Biochemist: The target is the uncharacterized protein MT1309 from Mycobacterium tuberculosis: AAIGLAVATAGTAGANTKDEAFIAQMESIGVTFSSPQVATQQAQLVCKKLASGETGTEIAEEVLSQTNLTTKQAAYFVVDATKAYCPQYASQLT

The starting binder is a nanobody: QLQLVESGGGLVQAGGSMRLSCAASGTISDKIMGWHRQAPGKQRELVARIIAVLTSYDDSVKGRFTISRDNTKNTVYLQMNSLKVEDTAVYYCAAATRPGRSLGDGFFTYWGQGTQVTVSS

A model of the two together, with the target as the first chain:
Amino acid sequence: AAIGLAVATAGTAGANTKDEAFIAQMESIGVTFSSPQVATQQAQLVCKKLASGETGTEIAEEVLSQTNLTTKQAAYFVVDATKAYCPQYASQLT
Amino acid sequence: QLQLVESGGGLVQAGGSMRLSCAASGTISDKIMGWHRQAPGKQRELVARIIAVLTSYDDSVKGRFTISRDNTKNTVYLQMNSLKVEDTAVYYCAAATRPGRSLGDGFFTYWGQGTQVTVSS
């Protein structure tokens, strides 16, 4: 019981901390999400698209076509999502 | 309207290098910028694209060409290294403010006049 509580807290804190850092980075440049779950879902979609072979600029164009974000906001969304959730792709973005 | 003027083209030997410049009449920091090329008898093709800090390249030029920008000079560059005869083309600078409903290429609405690059063997 005590071990189960400690494990749940540590796992939750780790996931929430990474998600919170990503959301804070996006908020600092004027990007907000309707919920933390939407933020992480959209960031993980970036990773899925990179894994399928899409380039960062293609993903940013898709974001621009579907949102009112600026080019800076869309580009940093792709960069920050990649660094947070799939950093193995980060070096090919720039 | 945004005006784009390319420069830096010319004749170069295979294996050589060349840098193209694209001077814009206004702010480019908020734009999607790209370099395209058109060889004789061929369709115009995207060579490189830059969106803020993001860049991407056609497979035929990866590792040899580098797109960059200087927002204080409203200028975009294409550094071309290890040039091949098949790189011979007219090179165009292009800009878009936002893609339309078409995906992949961006929606480029501003174009320069082009600059000829000729690579001799």
């Amino acid at each position: 019981a005590a071990i189960g509580l400690a494990v749940a807290t540590a796992g939750t804190a780790g996931a929430n901390t990474k998600d919170e850092a990503f959301i804070a980075q996006m908020e600092s440049i004027g990007v907000t999400f309707s919920s933390p779950q939407v933020a992480t879902q959209q960031a993980q979609l970036v990773c899925k698209k990179l894994a399928s072979g899409e380039t960062g600029t293609e993903i940013a164009e898709e974001v621009l076509s579907q949102t009112n974000l600026t080019t800076k906001q869309a580009a940093y969304f792709v960069v920050d999502a990649t660094k947070a959730y799939c950093p193995q792709y980060a070096s090919q973005l720039t | 309207q945004l005006q784009l003027v390319e420069s830096g083209g010319g004749l170069v030997q295979a294996g050589g290098s060349m840098r193209l410049s694209c001077a814009a009449s206004g702010t480019i920091s908020d734009k999607i910028m790209g370099w395209h090329r058109q060889a004789p008898g061929k369709q115009r093709e995207l060579v490189a694209r830059i969106i803020a800090v993001l860049t991407s390249y056609d497979d035929s030029v990866k590792g040899r060409f580098t797109i960059s920008r200087d927002n204080t000079k409203n200028t975009v560059y294409l550094q071309m290294n290890s040039l091949k005869v098949e790189d011979t083309a007219v090179y165009y600078c292009a800009a878009a403010t936002r893609p339309g409903r078409s995906l992949g290429d961006g929606f480029f609405t501003y174009w320069g006049q082009g600059t000829q690059v000729t690579v001799s063997s």

How does it sit, numbering each chain sequentially?

Structural biologist: Its CDR2 loop lies across the target's helices, with L54 against target A75, V78, V79 and L93, and R49 in a salt bridge with target E61. In CDR3, R98 hydrogen-bonds to the target backbone at L64, T67 and L69. CDR1 reaches target T71. All structures and outcomes here are computed rather than measured, and real binding may differ.

Biochemist: The first round makes binder edits I51→V, V53→I and G106→P. Stronger, weaker or unchanged?

Structural biologist: Weaker, by prediction. V51 keeps target T57 and E61, I53 trades target T94 for V79, and P106 meets target E61. These contacts don't explain the loss, though proline might restrict the loop. The start remains our baseline, which only an improvement replaces.

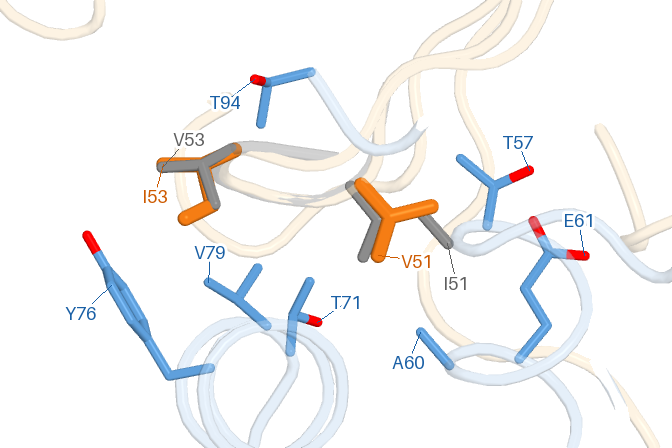
I51→V and V53→I near target T57, E61, Y76 and V79, with old side chains gray, new ones orange and target residues blue. Dashes in these pictures mark polar contacts in a single prediction; the text counts only contacts that most of the models share.

Biochemist: Are A52→S, L103→T and G106→Y bad news for binding?

Structural biologist: Yes, very bad news in the prediction. L103 lay against target E62 and S65, but the variant cannot be placed reliably, so its contacts offer no explanation.

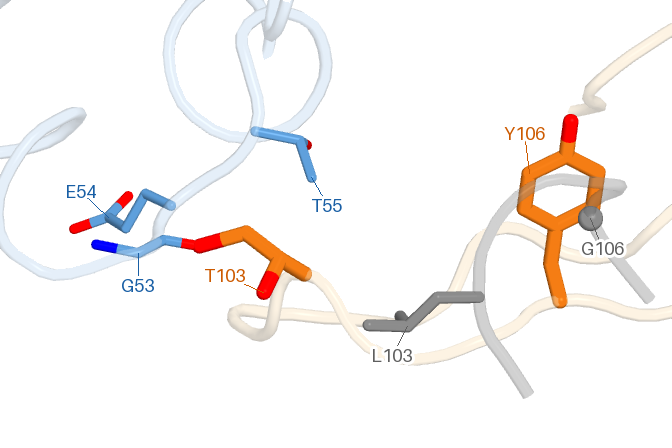
L103→T and G106→Y near target G53, E54 and T55, with the old binder overlaid on the new pose.

Biochemist: Is D30→S with G104→R a downgrade?

Structural biologist: No, a predicted lateral move. Where glycine had no steady contact, R104 forms a salt bridge with target E58. Binder R98 loses its bonds to the target backbone, perhaps cancelling the benefit.

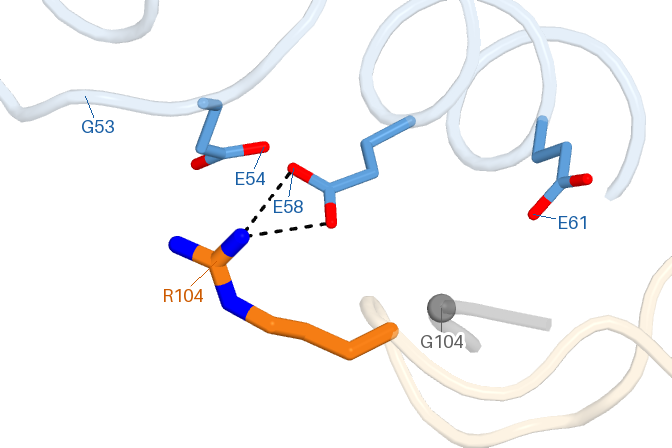
G104→R near target E54, E58 and E61.

Biochemist: Do I32→H, V53→M and P99→G damage the interface?

Structural biologist: Yes, predicted binding suffers greatly. H32 gains a hydrogen bond to target E61, and M53 spreads onto target A75 and V79. However, G99 gives up proline's packing against target L64 and S65, and binder R49 loses its salt bridge. A floppier CDR3 may contribute too.

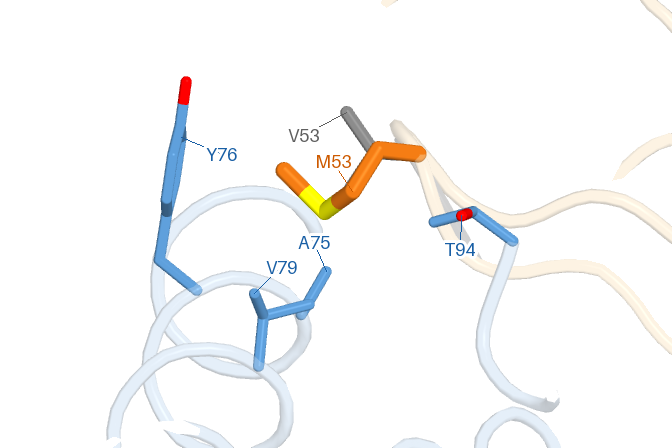
V53→M beside target A75, Y76, V79 and T94.

Biochemist: Sort V53→I, P99→R and G104→F: stronger, weaker or unchanged?

Structural biologist: Much weaker, as modelled. V53 rested on target Y76 and T94, and P99 on target L64 and S65. The new placement is too uncertain to say what replaces those contacts.

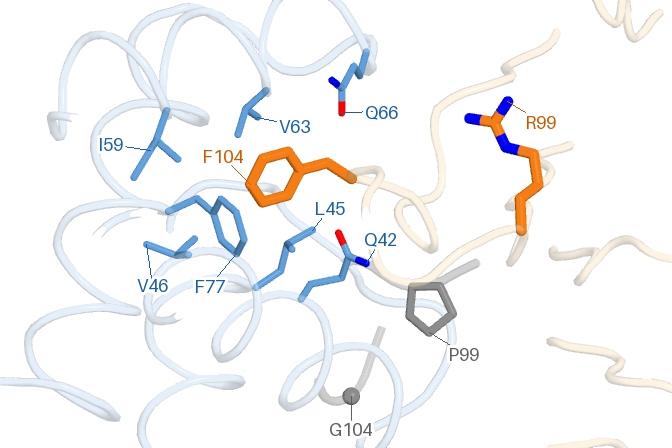
G104→F and P99→R near target L45, V63 and F77, with the old binder overlaid on the new pose.

Biochemist: Are A52→D and A96→G bad news?

Structural biologist: No, good news for predicted binding, and both enter the baseline. A52 only grazed the target, whereas D52 settles against target K72 and A75. An acid plausibly suits that lysine's positive charge. Binder T55 also gains a hydrogen bond to the backbone of target T94. Position 96 has no steady contact either way, but could affect loop shape.

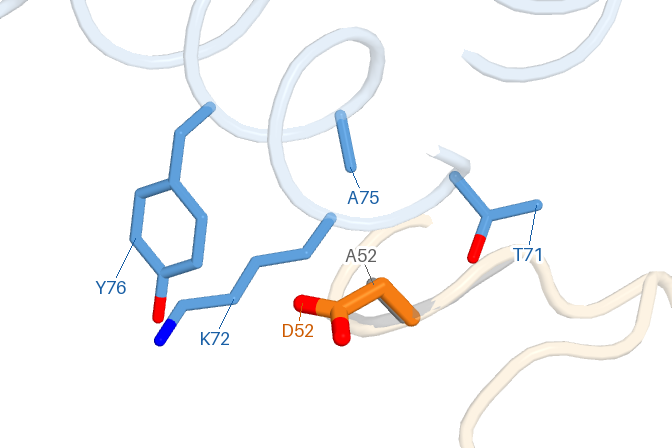
A52→D beside target T71, K72, A75 and Y76.

Biochemist: Is D30→N with V53→I a downgrade from that baseline?

Structural biologist: Yes, a computed downgrade. Position 30 still only brushes target T71. I53 adds target V79, but binder T55 loses its new bond and binder R98 lets go of the target backbone at L64 and L69's neighbour T67, which may outweigh the extra packing.

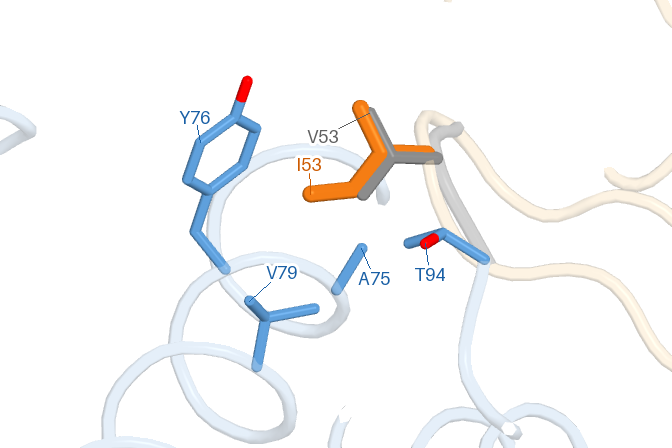
V53→I beside target Y76 and V79.

Biochemist: Does V53→I with G104→D harm the interface?

Structural biologist: Yes, binding is expected to suffer. I53 again reaches target V79, while D104, like glycine, finds no steady partner. Hydrogen bonds to target T94 and T67 disappear, a possible cause.

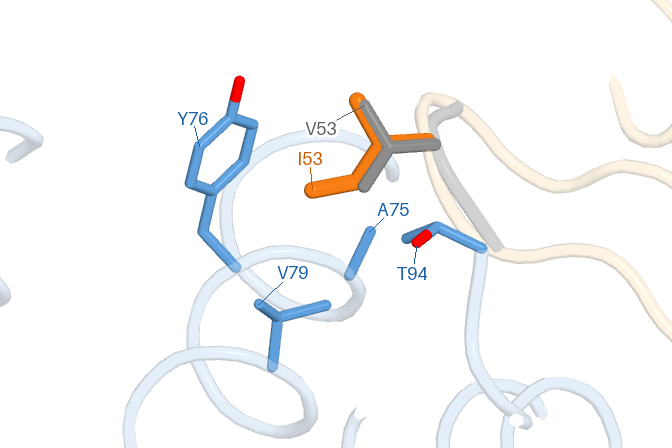
V53→I with target A75, Y76, V79 and T94.

Biochemist: Where do S29→T, R49→S and P99→S fall: stronger, weaker or unchanged?

Structural biologist: About unchanged in the prediction. S49 swaps the salt bridge with target E61 for a hydrogen bond to target T57, and S99 loses proline's packing. New hydrogen bonds from binder D30 to target T71 may compensate.

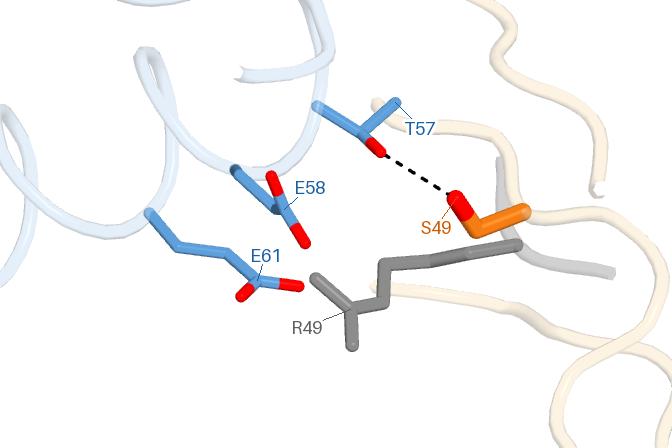
R49→S near target T57, E58 and E61.

Biochemist: Are D30→N and K31→S bad news?

Structural biologist: Neither good nor bad, as computed, so the baseline stands. N30 goes from a glancing contact to lying against target T70 and hydrogen-bonding to target T71, while position 31 stays marginal. Lost bonds to the backbone of target T94 and L69 may offset this.

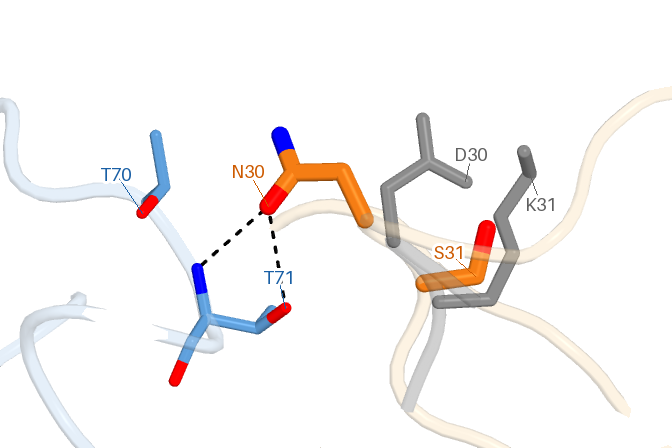
D30→N and K31→S beside target T70 and T71.

Biochemist: Do K31→T, R49→H and P99→L amount to a downgrade?

Structural biologist: Yes, a predicted downgrade. H49 hydrogen-bonds to target T57 and E61, but mostly neutral histidine makes no salt bridge. L99 leaves target L64 and S65, and binder S56 loses its bond to target T57. Serines at 49 and 99 were tolerated, so losing arginine and proline is not a sufficient explanation.

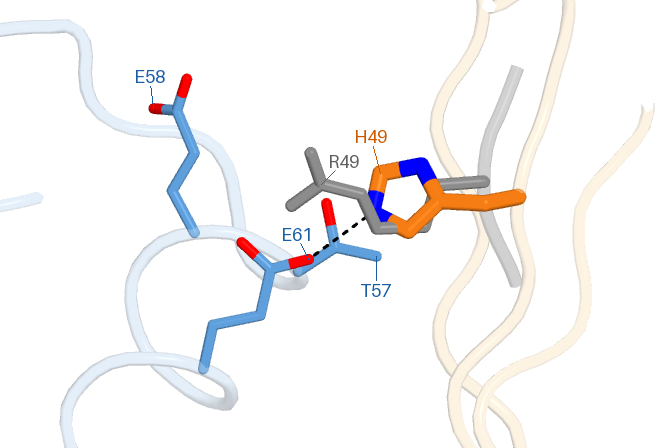
R49→H near target T57, E58 and E61.

Biochemist: Do V53→I, L103→T and F107→Y damage the interface?

Structural biologist: No, predicted binding benefits slightly, and all three join the baseline. Y107 keeps phenylalanine's packing against target E61 and adds a hydrogen bond, as its hydroxyl allows. I53 reaches target V79, and T103 has no steady contact. Since I53 also appeared in losing rounds, the tyrosine is a tempting explanation, but it isn't isolated.

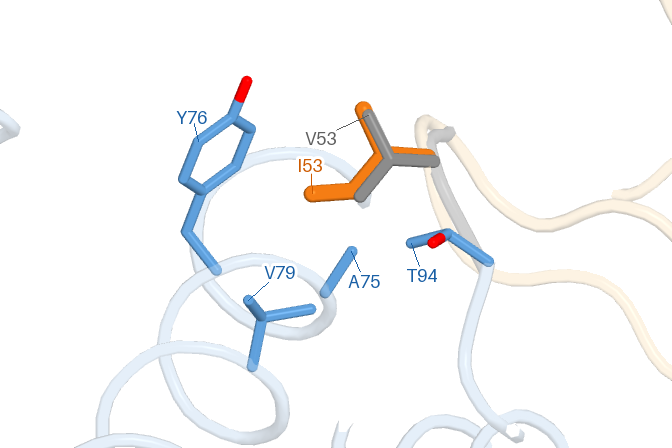
V53→I next to target Y76, V79 and T94.

Biochemist: Sort D52→A, T103→L and Y107→F: stronger, weaker or unchanged?

Structural biologist: Far weaker, by prediction. L103 rests on target S65, but A52 only skims target K72 and A75, and F107 cannot hydrogen-bond to target E61. This suggests that the aspartate, the tyrosine or both matter.

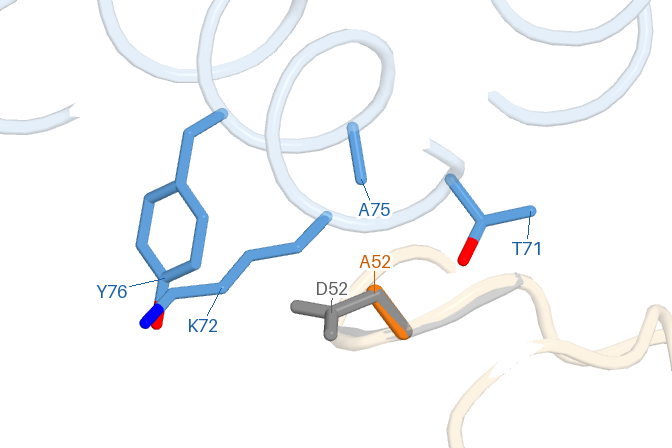
D52→A beside target K72 and A75.

Biochemist: Are D52→S, I53→V and Y107→F bad news?

Structural biologist: Yes, bad news for modelled binding. Small, uncharged S52 makes only light contact with target K72 and A75, V53 falls short of target V79, and F107 drops the bond to target E61. Any of these could contribute.

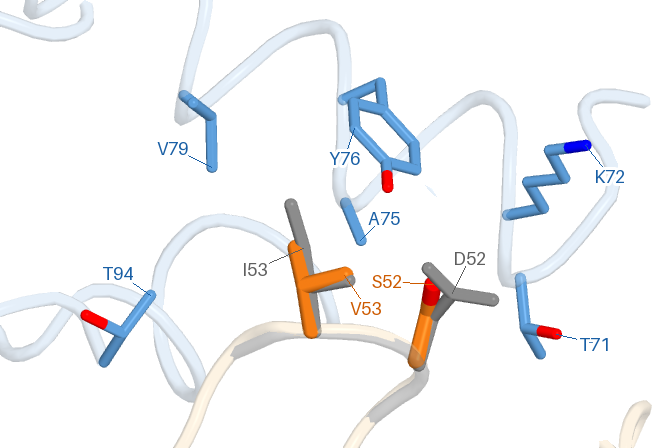
I53→V and D52→S near target K72, A75, Y76 and V79.

Biochemist: Are D30→N, K31→S and T109→Y a downgrade?

Structural biologist: No, a predicted upgrade, and the new baseline. N30 again engages target T70 and T71, while Y109 hydrogen-bonds to target E61, which the shorter threonine did not reach. The first two edits were neutral together earlier, which points to Y109, although that was on a different baseline.

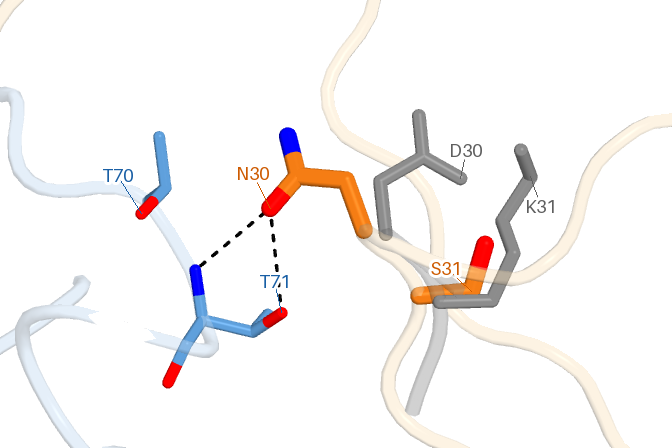
D30→N and K31→S with target T70 and T71.

Biochemist: Do R49→N, R98→N and G104→H hurt the interface?

Structural biologist: Yes, computed binding suffers. N49 replaces the salt bridge with hydrogen bonds to target T57 and E61. N98 loses the target backbone at L64, T67 and L69, probably because asparagine lacks arginine's reach. H104 finds no lasting partner.

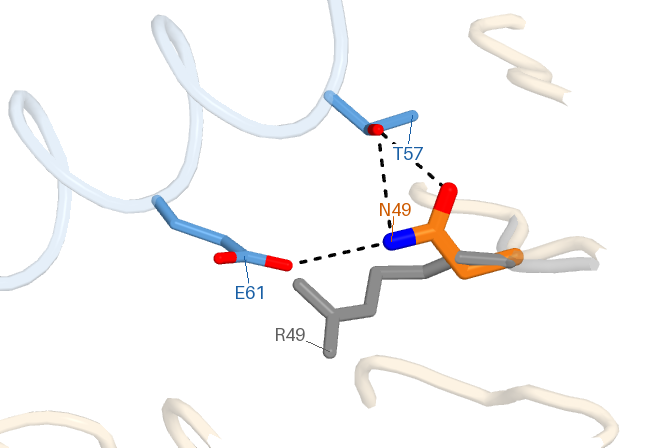
R49→N beside target T57 and E61.

Biochemist: And S56→Y with R98→N: stronger, weaker or unchanged?

Structural biologist: Weaker, as predicted. Y56 still lies against target T55 and T57 but loses serine's hydrogen bond to the latter. N98 again disengages. Binder R101 takes over the bonds to target L64 and T67, apparently without making up the difference.

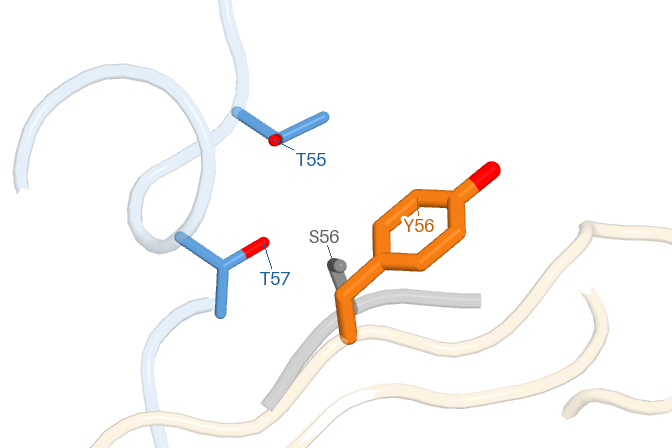
S56→Y beside target T55 and T57.

Biochemist: Are I51→V and Y109→D bad news?

Structural biologist: Yes, bad news in the prediction. V51 keeps target T57 and T71, but D109 loses the bond to target E61, a fellow acid that may repel it. Binder R98 also loses its backbone bonds.

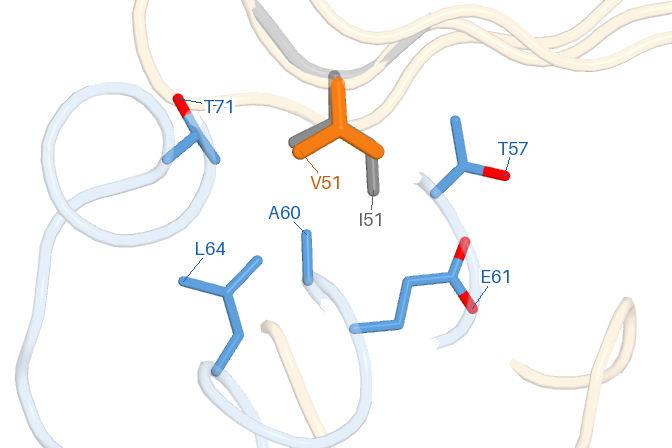
I51→V near target T57, A60, E61 and T71.

Biochemist: Which design comes out best?

Structural biologist: The one carrying D30→N, K31→S, A52→D, V53→I, A96→G, L103→T, F107→Y and T109→Y. It is predicted to bind far better than the start, with a confidently modelled interface.

Its sequence is: QLQLVESGGGLVQAGGSMRLSCAASGTISNSIMGWHRQAPGKQRELVARIIDILTSYDDSVKGRFTISRDNTKNTVYLQMNSLKVEDTAVYYCAAGTRPGRSTGDGYFYYWGQGTQVTVSS

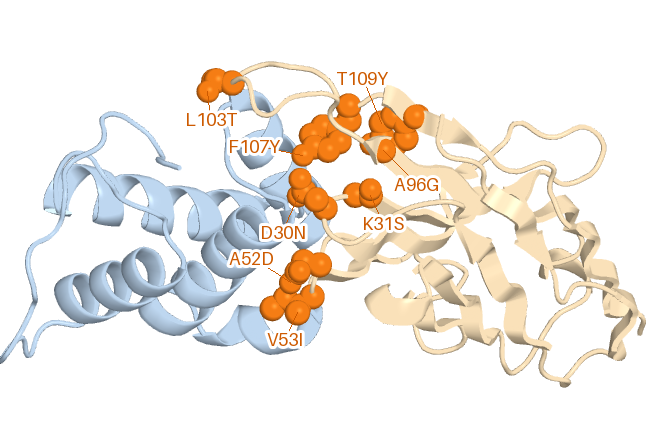
The final complex, with the target pale blue, the binder pale orange and side chains that differ from the start as orange spheres.

Biochemist: So what does this target want from a binder?

Structural biologist: The predictions favor a hydrophobic CDR2 core, with I51 against target T57 and T71, I53 against target Y76 and V79, and L54 against target A75, V78 and L93. Beside it they favor aspartate at 52, near target K72.

Around that core, they favor hydrogen-bond donors: N30 for target T71, small S56 for target T57, long R98 for the target backbone at L64, T67 and L69, and R49 and Y109 for target E61. Binder Y107 ends up packing against target L64.

They argue against alanine or serine at 52, asparagine at 98 and an acid at 109, and extra packing at 53 is not enough by itself. Every round combined edits, so these preferences for single positions remain inferences.